Engineer: An exposed phenylalanine, flanked by acidic residues in a loop, marks this site on the putative HNH nuclease YajD from Bacillota. The target sequence is: MTTEEIRLLIANGRIDKFYNRGAWRRKSKQILKRDNNECQIHKRRGKYARARNVHHIKELKDFPEFAYDDENLEAVCIQCHNKLHPEKLERLMKKEKKFINEERW

The binder is a nanobody, numbered sequentially rather than by an antibody scheme, and it starts as: QVQLVESGGGLVQAGGSLRLSCAASGFTSSIRFTYWYRQAPGKEREWVAAITGSGRSTRYADSVKGRFTISRDNAKNTVYLQMNSLKPEDTAVYYCNVFVVPQYEDPKDYWGQGTQVTVSA

A model of the two together, with the target as the first chain:
Amino acid sequence: MTTEEIRLLIANGRIDKFYNRGAWRRKSKQILKRDNNECQIHKRRGKYARARNVHHIKELKDFPEFAYDDENLEAVCIQCHNKLHPEKLERLMKKEKKFINEERW
Amino acid sequence: QVQLVESGGGLVQAGGSLRLSCAASGFTSSIRFTYWYRQAPGKEREWVAAITGSGRSTRYADSVKGRFTISRDNAKNTVYLQMNSLKPEDTAVYYCNVFVVPQYEDPKDYWGQGTQVTVSA
Repeated sequence: MTTEEIRLLIANGRIDKFYNRGAWRRKSKQILKRDNNECQIHKRRGKYARARNVHHIKELKDFPEFAYDDENLEAVCIQCHNKLHPEKLERLMKKEKKFINEERW
Repeated sequence: QVQLVESGGGLVQAGGSLRLSCAASGFTSSIRFTYWYRQAPGKEREWVAAITGSGRSTRYADSVKGRFTISRDNAKNTVYLQMNSLKPEDTAVYYCNVFVVPQYEDPKDYWGQGTQVTVSA
């Protein structure tokens, strides 16, 4: 996916379509392998957690040109991934009290 | 002994060019990102350009796109901002910012002291 295509997704509020693309899934597998399936945030703090996701260090919304740059990507665990996406918490605060269940990011 | 030294600022007429340099020394961890910011008198600091540590990816603010080019010389551990077609609106103090992701510490950024760019009409 090109930078311009990503910009169109951002303008239309459809960043979710980027994360569903095969190119992103392949890149994510590469980064998980590079990082030995270890959450890089926990690792920096001397802790271990199994990484399940990959996140952008500089957010896709602000830096679409960095979308596939390995230097902008690192493996993270589900806990750290959820902390980096506060819209999940914001949605919980706006709606009736509910469990946040396993939404894919 | 971590140091960032900006240089290359000065006075130039509108339409002219300047090249800013940001020389990094004393860093023990690899630099992940380098940014240029600027701040005009009475205004908030604004982001101008970014480059990844490898130099593979770059990004520019809309106000400078097509006129400014960020690049790096890995051998000198130096990042450049080539500024062409300068306008009076580009007058500001330009700051280099370096973002580092150490192996066993939280990410950090470092700022240089800034270099003045003045563009006369």

How do they meet?

Analyst: All structures and binding outcomes here are computed, not measured. That phenylalanine is target F66, and binder F33, T52 and S57 rest against it. The binder's CDR2 makes polar contacts with target E65, D69 and E71, while CDR3 reaches the helix bearing target R44 and R45.

Engineer: Assuming the binder mutant S57→R + F99→M were built, would it beat the starting design?

Analyst: Probably not; it is predicted to fall short. Binder S57 lies against target F66 and hydrogen-bonds to D69, while binder F99 grazes target I57 and K58. The mutant cannot be placed reliably. Arginine may crowd the serine's space, but either mutation could be responsible.

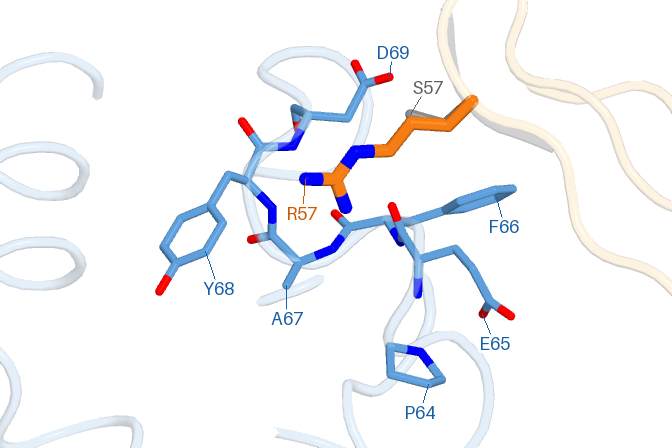
S57→R laid onto the earlier pose near target F66 and D69, with the old side chain gray, the new one orange and target residues blue. Dashes in these pictures mark polar contacts in a single prediction; only those that persist from model to model count as bonds in the text.

Engineer: What is the net effect on binding of F33→L + S57→F?

Analyst: A large predicted loss, with no dependable pose. Binder F33 in CDR1 spans target I57, K58, F66 and N72. Leucine probably covers less of that surface, and phenylalanine at 57 cannot hydrogen-bond to target D69.

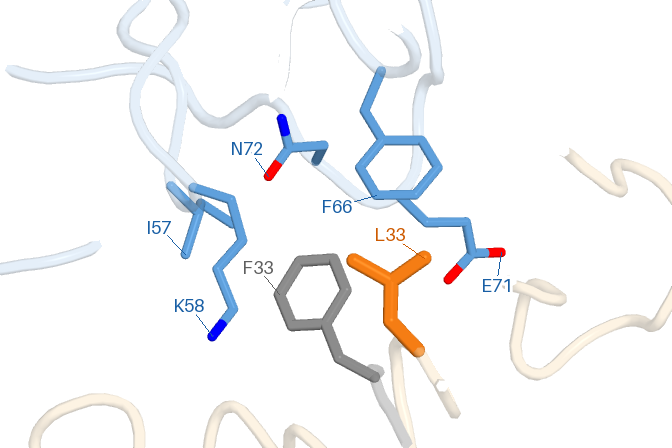
F33→L with target I57, K58, F66 and N72.

Engineer: Is binding preserved with R32→V + S57→G?

Analyst: No, it is predicted to drop sharply, and the pose is uncertain. Binder R32 hydrogen-bonds to the backbone of target E71, and binder S57 to target D69. Neither replacement has a side chain able to do that, which may explain the loss.

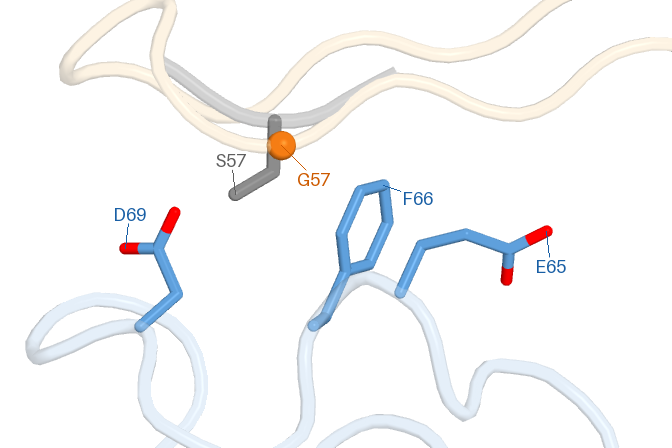
S57→G with target E65, F66 and D69.

Engineer: What happens to binding with R59→K + Q103→R?

Analyst: It is predicted to go up, making this the running best. In CDR2, lysine keeps arginine's salt bridge to target E65 and hydrogen bond to the D62 backbone, though it sits near positive target R7. Binder 103 skims target K43 and R44 either way. Binder R32 gains a salt bridge to target E71, while binder S54 and R56 lose polar contacts, so the cause is unclear.

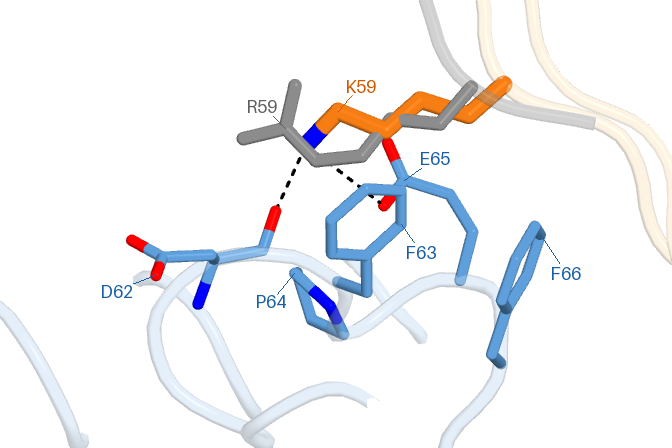
R59→K with target D62, F63 and E65.

Engineer: Would R56→F + R103→I beat that running best?

Analyst: Probably not; modelled binding is weaker. Before and after, binder 56 only brushes target D69, and binder 103 target K43 and R44. Binder P107 even gains contact with target R44, so the contacts don't explain the decline.

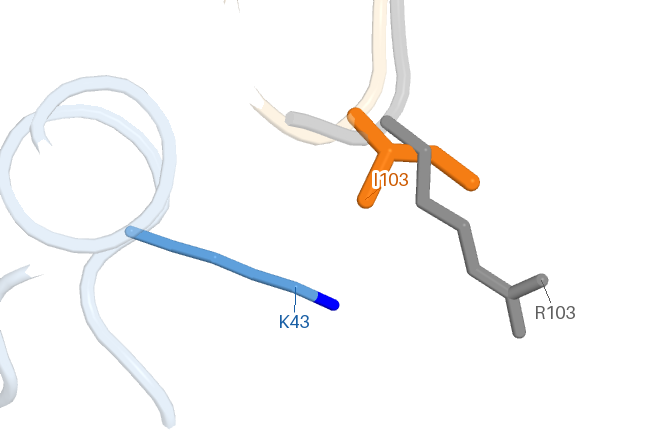
R103→I near target K43, with the old binder laid onto the new pose.

Engineer: What is the net effect of F33→S + I51→F?

Analyst: A large loss in predicted binding, without a trustworthy pose. Serine is probably too small to replace the ring lying across target I57, K58, F66 and N72. Binder I51 hardly reaches target F66, but extra bulk there could also disturb CDR2.

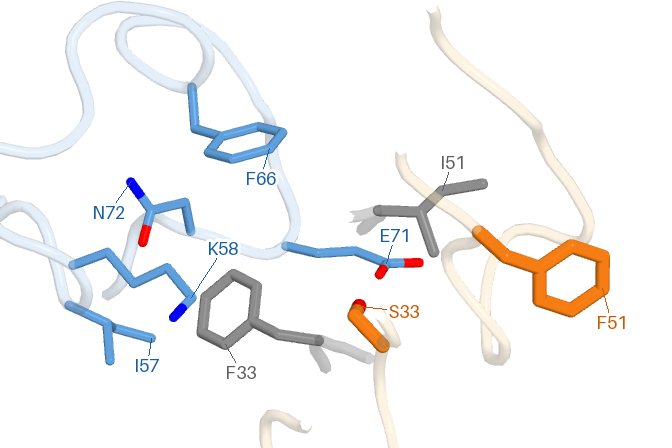
F33→S + I51→F with target I57, K58, F66 and N72.

Engineer: Is binding preserved with Y104→T?

Analyst: No, it is predicted to be reduced. Binder Y104 in CDR3 lightly touches target K43 and R44, whereas threonine finds no lasting partner. The binder shifts, losing its salt bridge to target E71 and hydrogen bonds from Y35 and T52 to target K58 and D69. The ring may help set the binder's orientation.

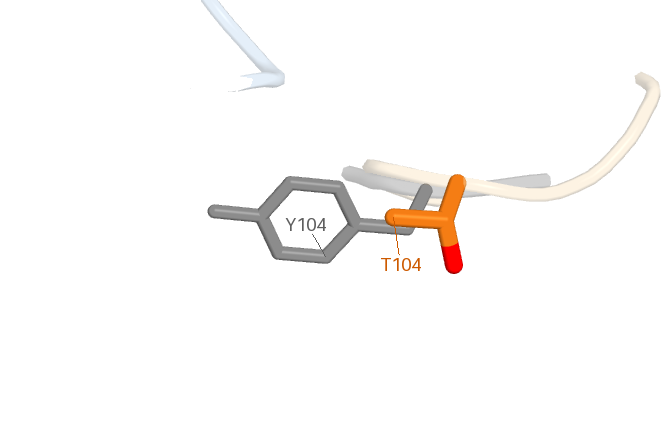
Y104→T, with the old binder laid onto the new pose.

Engineer: What happens with G53→K + F99→Y?

Analyst: Computed binding goes up, and both mutations carry forward. Tyrosine keeps phenylalanine's packing against target I57 and K58 and adds a hydrogen bond to the I57 backbone, while binder 53 stays at the fringe of target E71. The new hydroxyl is a plausible cause, though it isn't isolated. The pose also moves, taking binder R32 away from target E71 and bringing framework W47 against target F63 and E65.

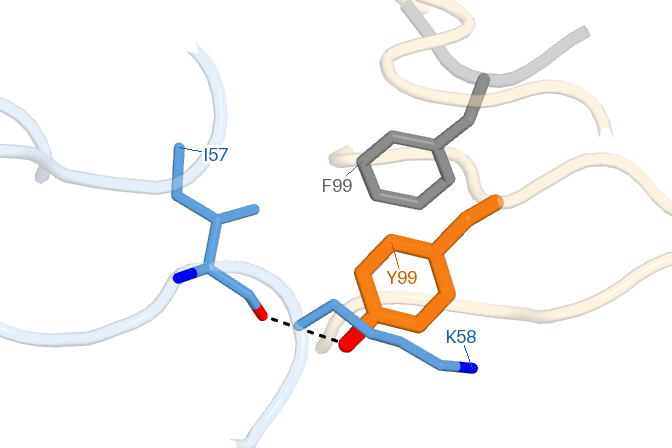
F99→Y with target I57 and K58.

Engineer: If K59→L were built, would it beat the running best?

Analyst: Probably not; it is predicted to fall far short, with no reliable placement. Binder K59 lies along target E65 and F66. Leucine offers hydrocarbon but no positive tip, which likely suits the neighboring glutamate poorly.

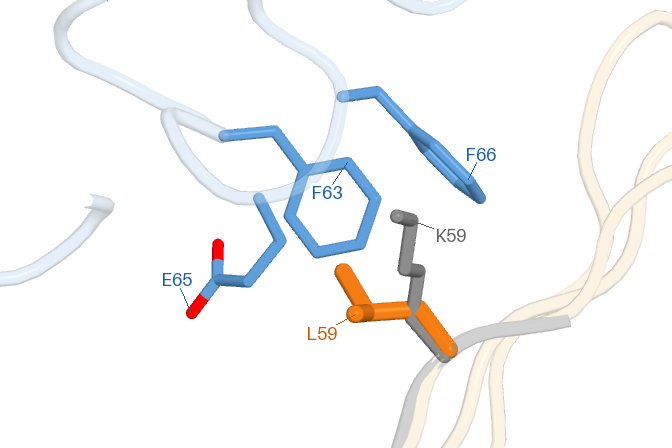
K59→L laid onto the earlier pose beside target F63, E65 and F66.

Engineer: What is the net effect of F33→Q + R103→Y?

Analyst: A large predicted loss, and the pose is unresolved. Glutamine removes the ring covering target I57, K58, F66, E71 and N72. Binder R103 by now hydrogen-bonds to the backbone of target R44 and, through its own backbone, to target R45, so both patches may suffer.

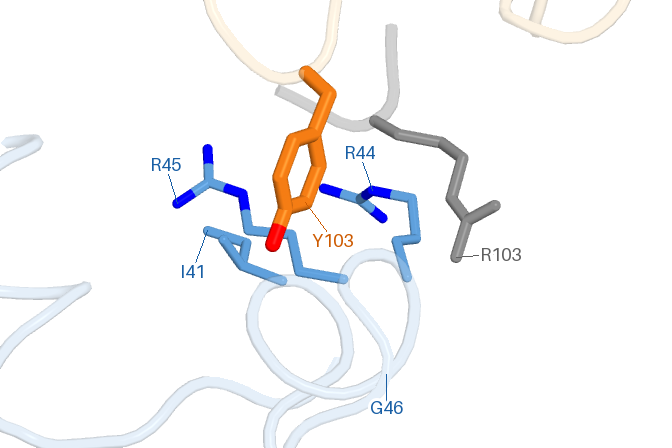
R103→Y laid onto the earlier pose near target R44, R45 and G46.

Engineer: Does R32→N preserve binding?

Analyst: No, modelled binding is reduced. Binder R32 sits near the like charge of target R44, and asparagine makes no stable contact. Removing that repulsion might seem helpful, so the contacts leave this result unexplained.

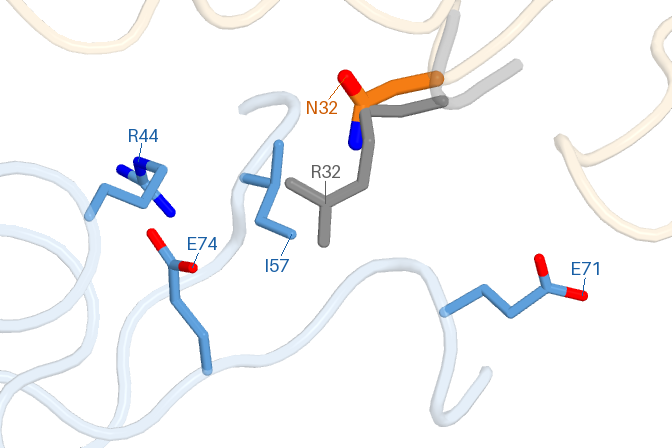
R32→N with target R44, I57, E71 and E74.

Engineer: What happens to binding with R56→Y + K59→N?

Analyst: It is expected to go down steeply. Binder 56 loses its faint touch on target E71. Asparagine at 59 hydrogen-bonds to target E65 but trades F66 for F63 as the pose shifts. Together with the leucine result, this suggests that 59 needs length and positive charge, though the mutation at 56 may contribute.

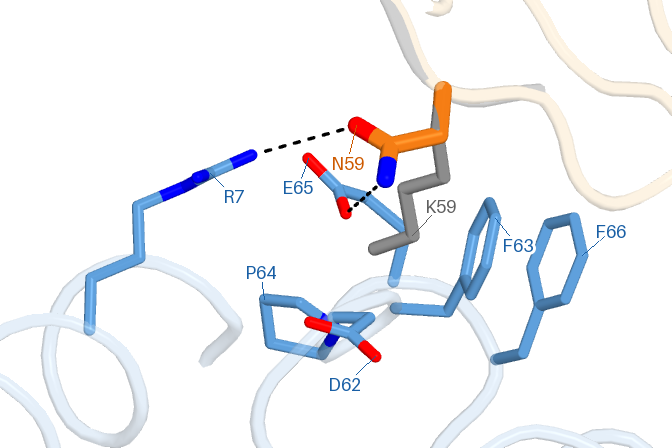
K59→N near target F63, E65 and F66, with the old binder laid onto the new pose.

Engineer: Would Y35→T beat the running best?

Analyst: Most likely, yes; predicted binding improves, and the mutation is kept. Binder Y35 in CDR1 rests on target F63, which threonine scarcely reaches. Binder F33 switches from target F66 to F63, and binder W47 loses its contact with that ring. The smaller side chain may leave room for a better aromatic fit.

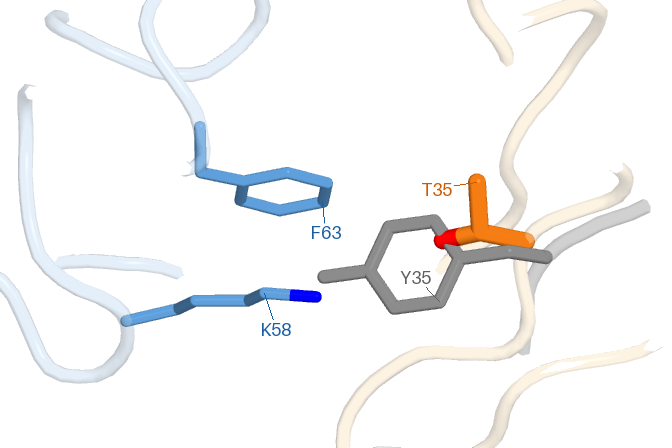
Y35→T with target K58 and F63.

Engineer: What is the net effect of Y99→G + Y104→I?

Analyst: A large loss in computed binding. Glycine gives up the packing on target I57 and K58 and the hydrogen bond to the I57 backbone. Binder Y104 leans on target R45, whereas isoleucine only grazes R44. The pose shifts, plausibly because CDR3 loses both aromatic supports.

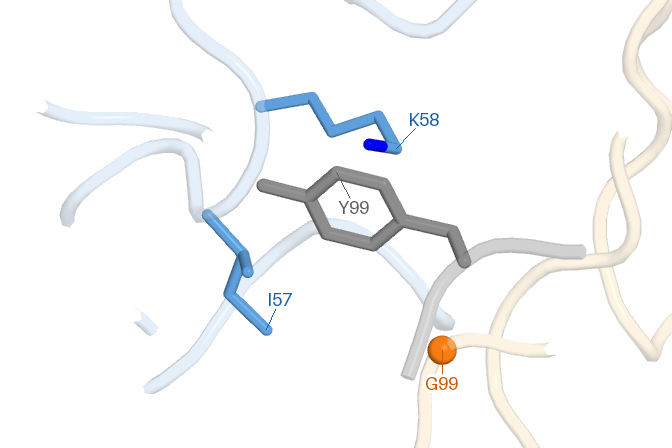
Y99→G with target I57 and K58.

Engineer: Is binding preserved with P102→Q + E105→W?

Analyst: No, it is predicted to weaken. Binder 102 stays marginal to target R44. Tryptophan swaps glutamate's light touch on target R45 for packing against I41, H55, I57 and L84, but binder R103 loses its backbone hydrogen bond to target R45. The added surface may not repay losing that bond and a negative charge beside the arginines.

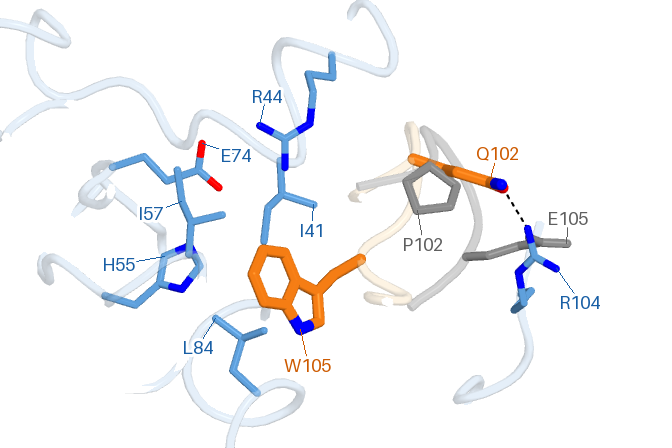
P102→Q + E105→W near target I41, R44, H55, I57 and L84, with the old binder laid onto the new pose.

Engineer: What happens with R56→K + P102→L?

Analyst: Predicted binding stays put, so the running best is unchanged. Old and new side chains alike just skim the target, binder 56 at target E71 and binder 102 at target R44. These peripheral positions seem to tolerate the swaps, and lysine conserves the charge.

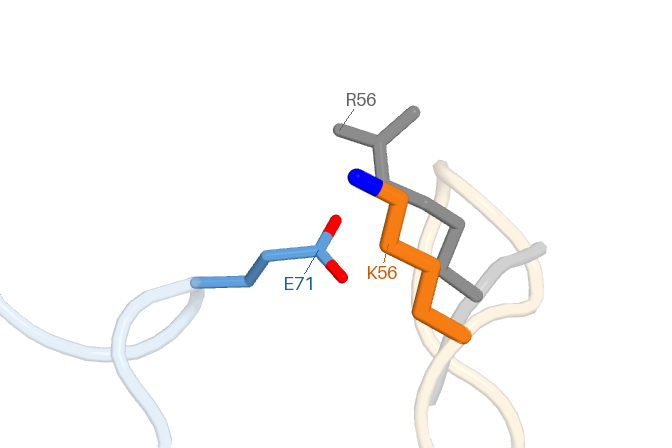
R56→K with target E71.

Engineer: Assuming T35→V + K53→H were built, would it beat the running best?

Analyst: Probably not; its modelled binding is far weaker. Valine matches threonine's size but lacks the hydroxyl, and it loses the slight contact with target F63. Binder F33 returns from target F63 to F66, which may matter. Binder 53 still only brushes target E71, but histidine's weaker charge could share the blame.

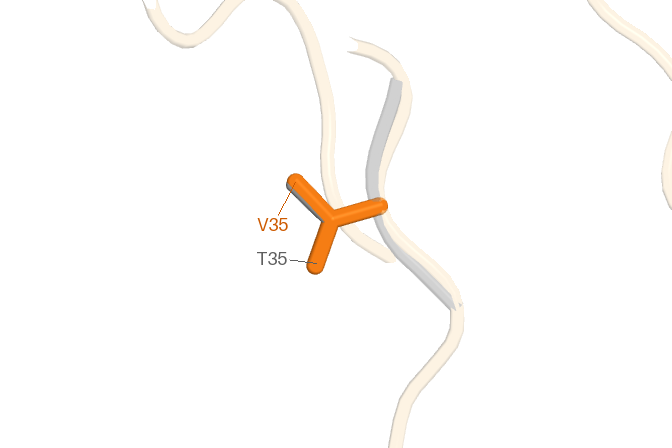
T35→V, with the old binder laid onto the new pose.

Engineer: What is the net effect of T35→I alone?

Analyst: A predicted loss. Isoleucine presses against target K58 and F63, making more contact than threonine, yet binder F33 again moves from target F63 to F66. Tyrosine, valine and isoleucine all share that arrangement, so threonine's advantage may lie in how it lets F33 sit.

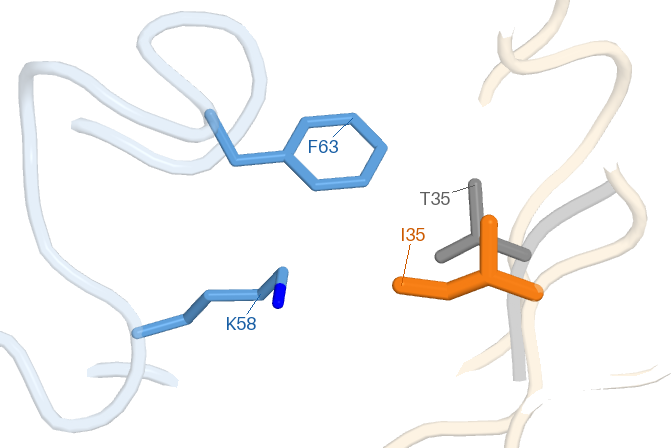
T35→I with target K58 and F63.

Engineer: Is binding preserved with N97→L + Y99→W?

Analyst: No, it is predicted to fall greatly, with no convincing pose. Binder N97 hardly meets target K58, while binder Y99 fits against target I57 and K58. Tryptophan is bulkier and lacks tyrosine's hydroxyl for the I57 backbone, a possible cause that can't be separated from the leucine.

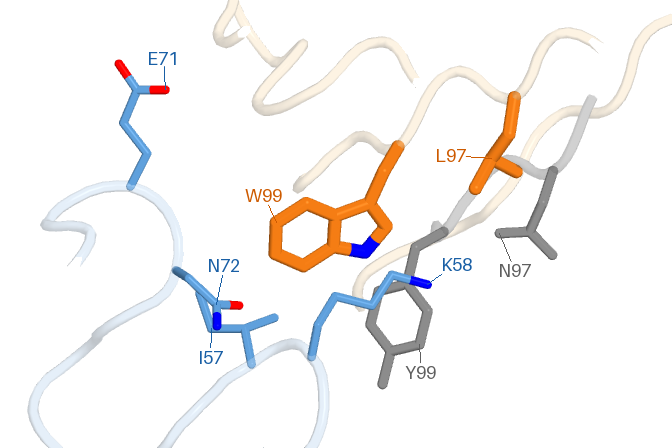
N97→L + Y99→W with target I57, K58, E71 and N72.

Engineer: Which design is best overall?

Analyst: The one carrying Y35→T + G53→K + R59→K + F99→Y + Q103→R. It is predicted to bind far better than the start, and its interface is modelled with confidence. Its sequence is: QVQLVESGGGLVQAGGSLRLSCAASGFTSSIRFTTWYRQAPGKEREWVAAITKSGRSTKYADSVKGRFTISRDNAKNTVYLQMNSLKPEDTAVYYCNVYVVPRYEDPKDYWGQGTQVTVSA

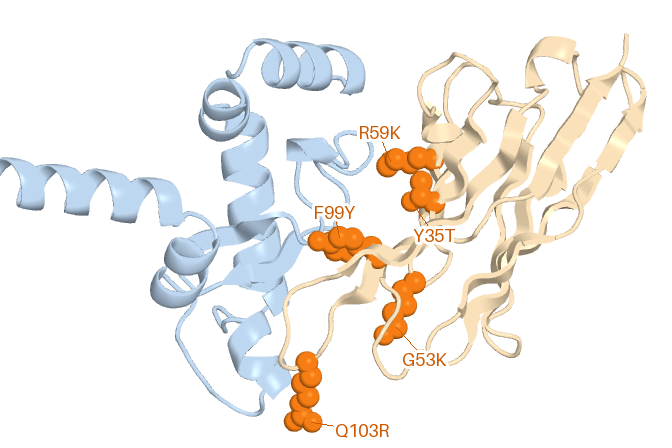
The final complex, with the target pale blue, the binder pale orange and side chains that differ from the start as orange spheres.

Engineer: So what does this target want from a binder?

Analyst: The predictions favor an aromatic center. Binder F33 covers target I57, K58, F63, E71 and N72, and binder Y99 both packs there and hydrogen-bonds to the target I57 backbone. Beside them, small, polar threonine does best among the residues tried at 35.

Along the acidic loop, they favor small hydroxyl side chains, with binder T52 and S54 bonding to target E71 and binder S57 to target D69, plus a long, positive residue at binder 59 beside target E65. In CDR3, binder R103 and Y104 engage target R44 and R45, and binder D109 pairs with target K58.

They argue against neutral residues at binder 59, aliphatic ones at 35, asparagine at 32 and loss of the ring at 104. Replacing binder F33, S57 or Y99 also looks best avoided, although that evidence comes only from paired mutations.